# Minibinder design against ATP synthase subunit delta

Target, ATP synthase subunit delta from Bradymonadales (possibly a single domain): MAKVPVARRYARALLELATEAGKVDVLNTSLSWLGEAFAQSEELRQALLNPGVTLAERRRVIEALAAARGWDGLMRNFVMLLLDRDRLRYIEAIAEDFSAGVDMQAGRVRARVTSASPLDEGQIAEIKAALARKTGKEVLVETSVDESLIGGVVARVGGSIYDGSVRTRLKRMREAILNEV

Starting minibinder, 74 residues: EELTEKERRRDRKTYYIVAAYFDLAEGDFDEAQEALNEAKANMDDDDDETEEEYRRWFRRFQRRIRRRRRQRRQ

Computed backbone of the complex, before any changes:
């Protein structure tokens, strides 16, 4: 997750406004879609960020998106403000930080879990449960594979790193067996 | 048409509310105050219940601007 301080400030300000307006979920849905659309579409990025496209043309693109997606007026005005302030280039980071703030309000935290080979659903559930115990929060797990890892699993939760290696699990299992006897 | 003017005032009010939050987040206190004043100028006096919620919000936000100004000076 990229750290862009301006985007965090905007996401926090918008979350505060959305909370007071009772529109957090509606905005989170619309922002998540737009952030993903920016990530995946060079065409959209060029249409909205290229200085060779006039401001009036960029506004028309935003209006078309708002109409096609059924955006709430608050969402539409937010995007228009970002355009007017030359901040729309941060929309991906803003959407990520907004979603993280929504999760935090709900007592959730995201964990990036990297493993040497793909994890099945049972393994993901075990990791989620272990991280939930350590953090005291509900954990949303995002997985990725990095074959360069020398076995085990690495989880990043906020600024903390947890190494859930196979050796650690075996050690705990051994200890549980020995202590029961 | 009357609904259309209501919609335009609501849209302008909402735009300036968003602008006020952004200006305050940037530490641009004069701009945040101007945006707040513009949002107030677009109040709809005919919608008493909703407009009272906005009036309470405006008072809270005004206090927030003043507090943030003092904090920067201190």
């Amino acid at each position: 997750m990229a750290k862009v301080p301006v985007a965090r400030r905007y996401a926090r300000a918008l979350l505060e406004l959305a909370t007071e307006a009772g529109k957090v979920d509606v905005l989170n849905t619309s922002l998540s879609w737009l952030g993903e659309a920016f990530a995946q579409s060079e065409e959209l990025r060029q249409a909205l960020l290229n200085p060779g496209v006039t401001l009036a043309e960029r506004r028309r693109v935003i209006e078309a998106l708002a109409a096609a997606r059924g955006w709430d007026g608050l969402m539409r005005n937010f995007v228009m403000l970002l355009l007017d302030r030359d901040r729309l280039r941060y929309i991906e980071a803003i959407a990520e930080d907004f979603s993280a703030g929504v999760d935090m309000q709900a007592g959730r935290v995201r964990a990036r879990v990297t493993s040497a080979s793909p994890l099945d659903e049972g393994q993901i559930a075990e990791i989620k449960a272990a991280l939930a115990r350590k953090t005291g929060k509900e954990v949303l797990v995002e997985t990725s594979v990095d074959e360069s890892l020398i076995g085990g699993v690495v989880a990043r939760v906020g600024g903390s790193i947890y190494d859930g290696s196979v050796r650690t699990r075996l050690k705990r299992m051994r200890e549980a067996i020995l202590n029961e006897v | 048409e009357e609904l259309t003017e209501k919609e335009r005032r609501r849209d302008r009010k909402t735009y300036y509310i968003v602008a006020a939050y952004f200006d305050l987040a940037e530490g641009d206190f004069d701009e945040a105050q101007e945006a707040l004043n513009e949002a107030k100028a677009n109040m709809d006096d005919d919608d008493d219940e909703t407009e009272e919620e906005y009036r309470r919000w405006f008072r809270r936000f005004q206090r927030r601007i003043r507090r943030r100004r003092r904090q920067r000076r201190q």

The site is helical, with a nonpolar patch formed by target Y10, A13, L17, L74, F78, M80 and L81. Around it lie the target's polar N77, basic R9, R76 and R85, and acidic E16, E20, E63 and D84. Binder helix 1 covers the patch, while helix 3 reaches target E16 and E20.

All structures and binding changes here are computed, and none is confirmed by measurement. Each mutant is made from and compared with the working design, the best one up to that point.

## 1. D11->R, T14->I

Owing to D11->R and T14->I in helix 1, the complex is predicted to strengthen. Binder D11 forms a salt bridge with target R76 and hydrogen bonds with N77. The arginine pairs with target E63 instead, lying against R76 despite their like charges. Binder I14 keeps the threonine's contact with target L74 and adds N77. Either mutation could supply the gain, and both are kept.

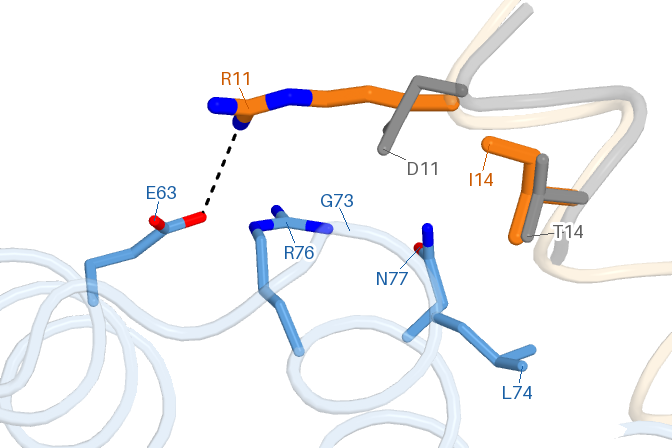
D11->R and T14->I (old side chains gray, new orange) beside target E63, L74, R76 and N77 (blue). In every panel, a dashed line is a polar contact in that particular model; the description keeps to bonds found in a majority of the models.

## 2. A19->V, F22->Y

Upon mutating A19->V and F22->Y in helix 1, the complex is predicted to form far less readily. Binder A19 rests on target L81, and F22 sits among target Y10, A13, F78, L81 and L82. The mutant cannot be placed reliably, so crowding by valine or burial of the tyrosine hydroxyl are only possible causes. Both mutations are dropped.

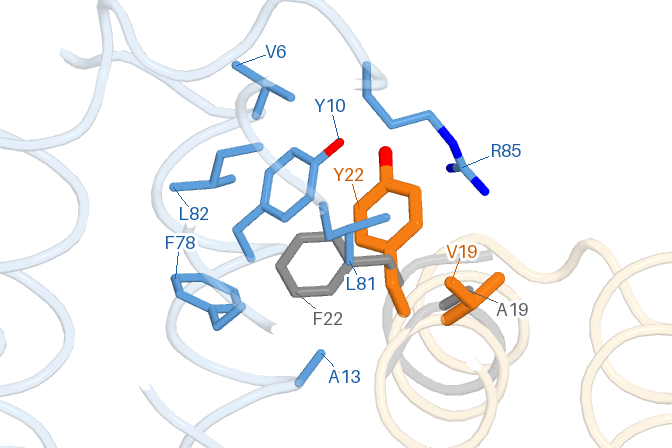
A19->V and F22->Y with target Y10, A13, F78, L81 and L82.

## 3. I17->T, V18->I, N37->D

With I17->T, V18->I and N37->D, the modelled binder appears to bind more tightly. In helix 1, I18 retains the valine's contacts with target L17, F78 and L81 and extends to L74 and N77, while the smaller T17 only grazes target L17. Binder position 37, in helix 2, has no lasting target contact. Binder R60 also replaces R64 as the partner of target E20. Fuller packing by I18 is a plausible cause, though it is not isolated. All three carry forward.

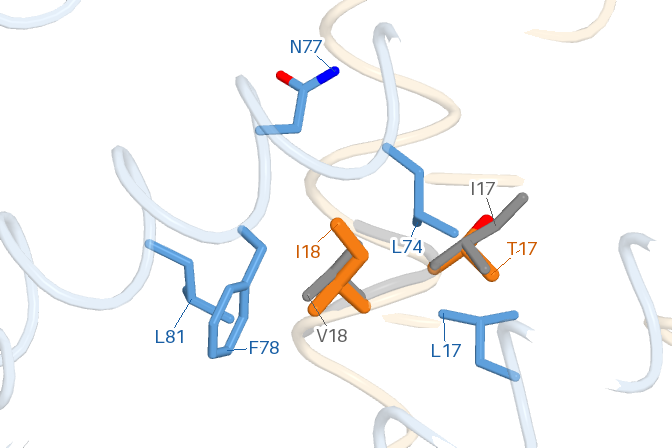
I17->T and V18->I with target L17, L74, N77, F78 and L81.

## 4. F22->V

F22->V in helix 1 is worth a look, because it improves predicted binding. The phenylalanine touches target Y10, A13, L14, F78 and L81, whereas valine touches only Y10, and binder E26 stops packing against that tyrosine. These lost contacts do not explain the gain, although a smaller side chain might let the helix settle more comfortably. V22 joins the working design.

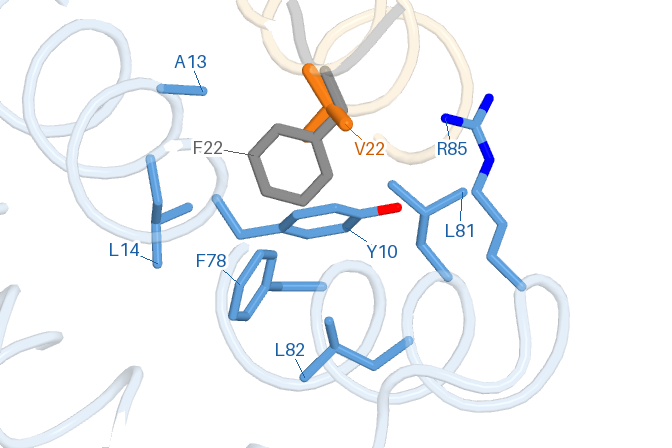
F22->V among target Y10, A13, L14, F78 and L81.

## 5. I18->V, Y21->N, E26->R

Introducing I18->V, Y21->N and E26->R into helix 1 sharply decreases predicted affinity, and no dependable bound structure emerges. In the working design, I18 fills the nonpolar patch, Y21 lies on target A13, E16 and L17, and E26 pairs with target R9. Shrinking two packing residues and facing an arginine with another could each contribute. None is kept.

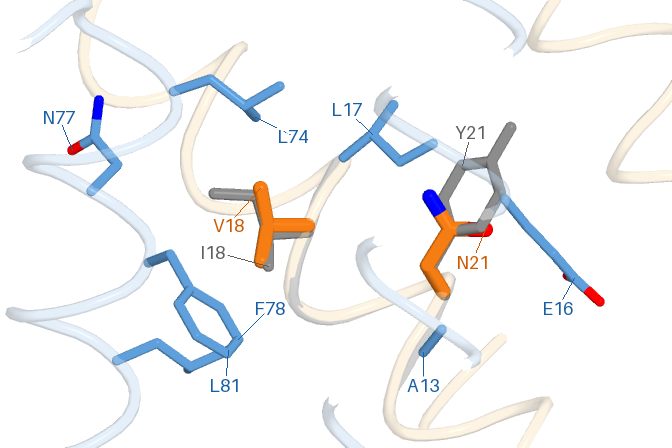
I18->V and Y21->N, overlaid on the earlier design's pose, with target E16, L17, L74, F78 and L81.

## 6. A19->E, E26->Y

When A19->E and E26->Y are applied to helix 1, binding is expected to weaken. Binder E19 still touches target L81 and gains a salt bridge with R85. Binder Y26 lies against target R9 but cannot pair with its charge. Losing that pair may outweigh both the new bridge and added packing by binder Y21 and V22. The working design stands.

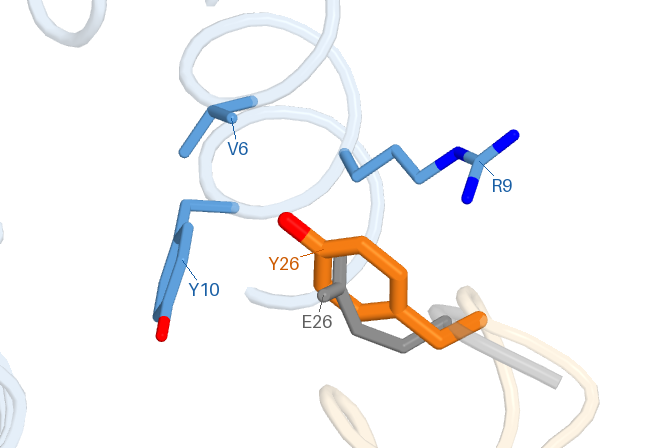
E26->Y beside target V6, R9 and Y10.

## 7. E26->A, R64->I

Owing to E26->A in helix 1 and R64->I in helix 3, the modelled complex weakens greatly. Binder A26 still touches target R9 but loses the salt bridge, and I64 gives up the arginine's bridge to target E16 with nothing in return. The two lost charge pairs probably account for the drop, in unknown shares. Both mutations are discarded.

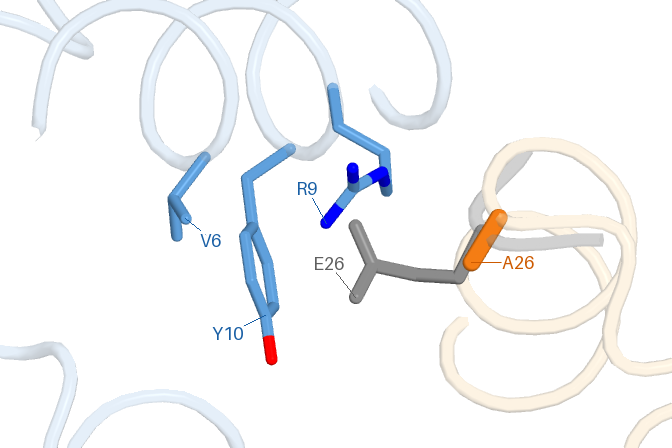
E26->A beside target V6, R9 and Y10.

## 8. F58->H

Upon mutating F58->H in helix 3, the complex is predicted to form about as readily. Neither ring makes a persistent target contact, which may be why the added polarity matters little. F58 stays.

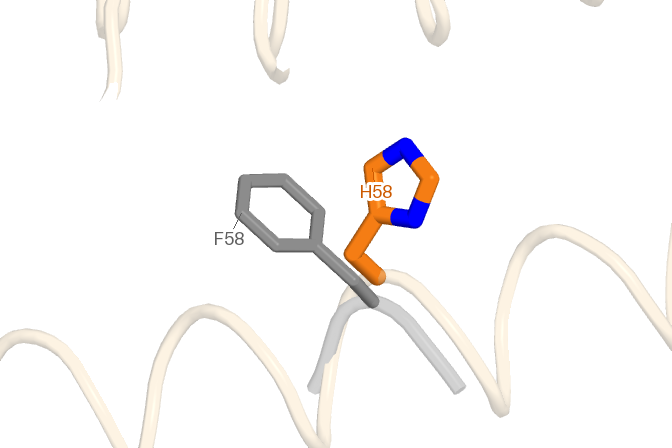
F58->H, with no target residue near enough to draw.

## 9. R11->W, A19->M, D23->Q

With R11->W, A19->M and D23->Q in helix 1, the binder is predicted to bind far less tightly, and its placement becomes uncertain. The mutations remove the charges that pair binder R11 with target E63 and binder D23 with target R85. They also add bulk where alanine meets target L81. Any of these could be responsible, and none carries forward.

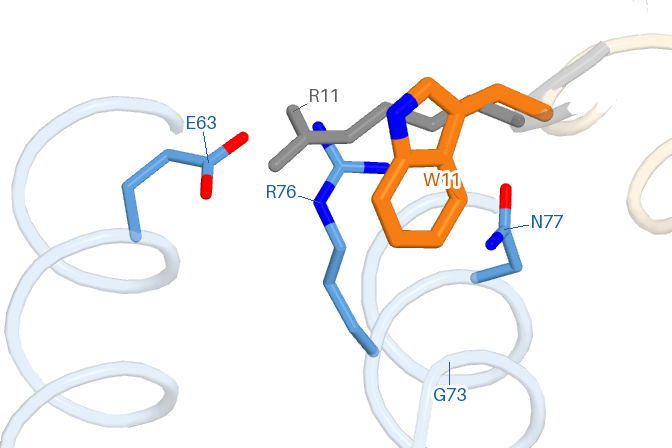
R11->W near target E63, G73, R76 and N77.

## 10. R11->S, I14->T

R11->S with I14->T, in helix 1, is worth a look, because it hardly moves predicted binding. Serine trades the bridge to target E63 for hydrogen bonds with R76 and N77, and threonine touches target L74 and N77 as isoleucine does. This suggests that mutant 1 gains partly from removing the aspartate, although the binder has since changed elsewhere. R11 and I14 remain.

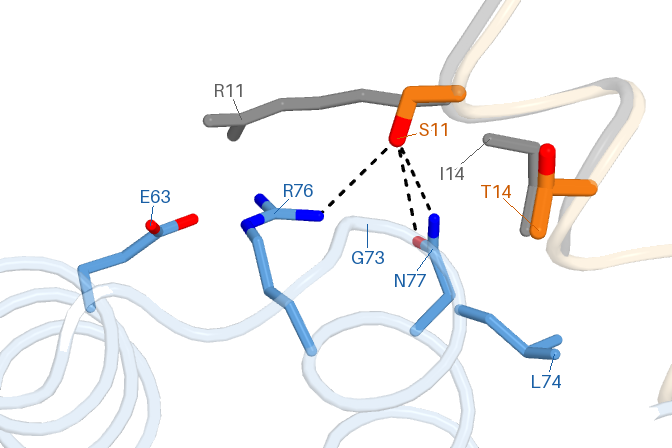
R11->S and I14->T with target E63, L74, R76 and N77.

## 11. W57->F

Introducing W57->F into helix 3 leaves computed affinity about unchanged. Tryptophan only brushes target E20, while phenylalanine packs against it. A nonpolar ring probably gains little from a charged residue at the rim. W57 is retained.

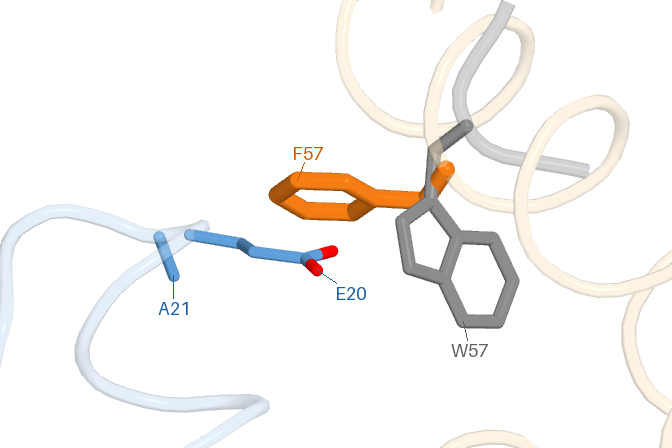
W57->F next to target E20 and A21.

## 12. D23->K

When D23->K is applied to helix 1, binding is expected to weaken severely. The aspartate forms a salt bridge with target R85, whereas lysine puts a positive charge beside it. As this is the only mutation, turning attraction into repulsion is the likely cause. D23 stays.

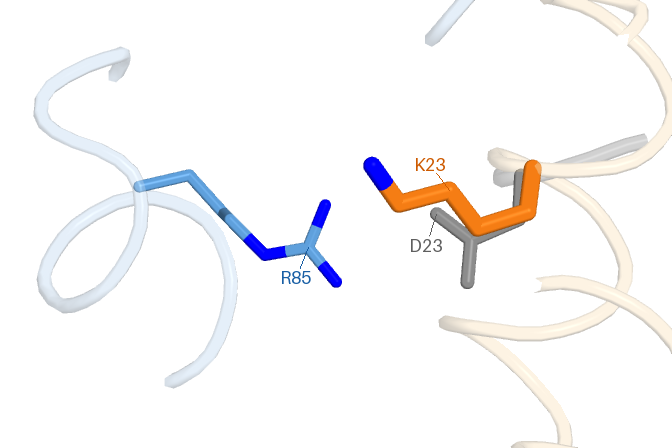
D23->K beside target R85.

## 13. D45->E, E51->A, Y54->F

Owing to D45->E in a loop and E51->A and Y54->F in helix 3, the complex is predicted to strengthen. None of these positions holds a target contact before or after, so the contacts offer no explanation. An effect on the binder's own fold is possible. All three enter the working design.

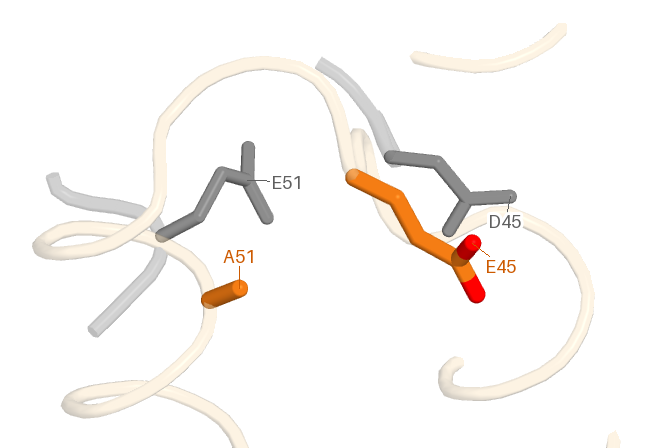
D45->E and E51->A, with no target residue within drawing range.

## 14. Y21->G, V22->L, E26->N

Upon mutating Y21->G, V22->L and E26->N in helix 1, the complex is predicted to form much less readily, with no trustworthy bound arrangement. Glycine removes a side chain that covers target E16 and L17 and hydrogen-bonds to E20, and it tends to destabilize helices. Leucine adds bulk near target Y10, and asparagine lacks the charge to pair with target R9. These possible causes cannot be separated, and the mutant is set aside.

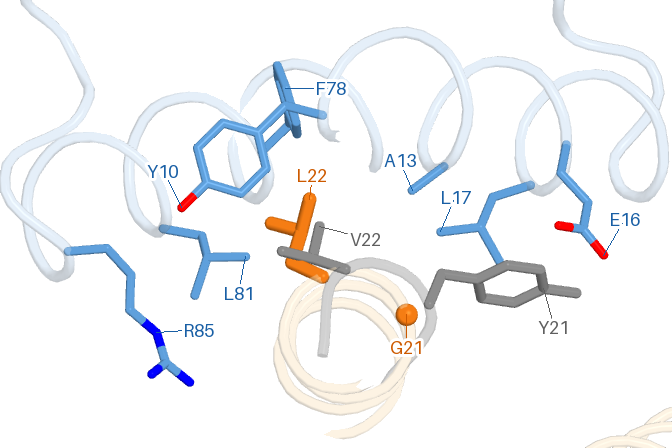
Y21->G and V22->L with target Y10, A13, E16, L17 and L81.

## 15. R11->S, Y21->R, R64->K

With R11->S and Y21->R in helix 1 and R64->K in helix 3, the modelled binder appears to bind much less tightly. Binder S11 again swaps target E63 for hydrogen bonds to R76 and N77, a change tolerated in mutant 10. Binder R21 touches target L17 and bridges to E16 and E20, while K64 loses the bridge to target E16. The new charge pairs apparently cannot replace the tyrosine ring, binder R64, or both. Nothing is kept.

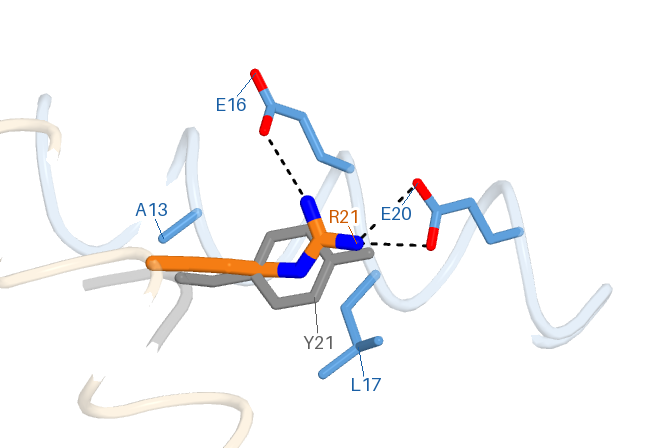
Y21->R with target A13, E16, L17 and E20.

## Final design

Mutant 13 is the best overall, with a confidently modelled interface and far better predicted binding than the start. It carries D11->R, T14->I, I17->T, V18->I, F22->V, N37->D, D45->E, E51->A and Y54->F.

Final sequence: EELTEKERRRRRKIYYTIAAYVDLAEGDFDEAQEALDEAKANMDEDDDETAEEFRRWFRRFQRRIRRRRRQRRQ

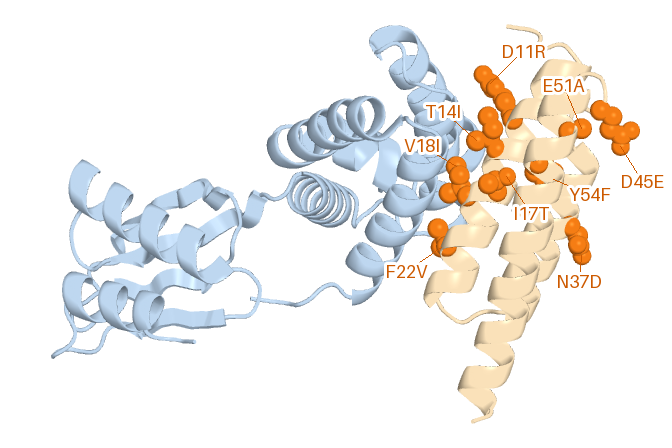
The final complex, with the target pale blue, the binder pale orange and side chains that differ from the start as orange spheres.

## What this target wants

The predictions favor a helix 1 that lays nonpolar side chains across the target's patch: isoleucine at binder position 18, alanine at 19, and valine over phenylalanine at 22. Binder Y15 and Y21 combine packing with hydrogen bonds to target D84 and E20, respectively, although Y15 is never varied. Positions 11 and 14 accept either arginine with isoleucine or serine with threonine.

At the rim they favor complementary charges, with binder D23 and E26 facing target R85 and R9, and binder R60 and R64 facing target E20 and E16. The clearest thing to avoid is a positive charge at 23. Combined mutants also argue, less directly, against removing the acid at 26, replacing Y21 or R64, or enlarging 19 or 22.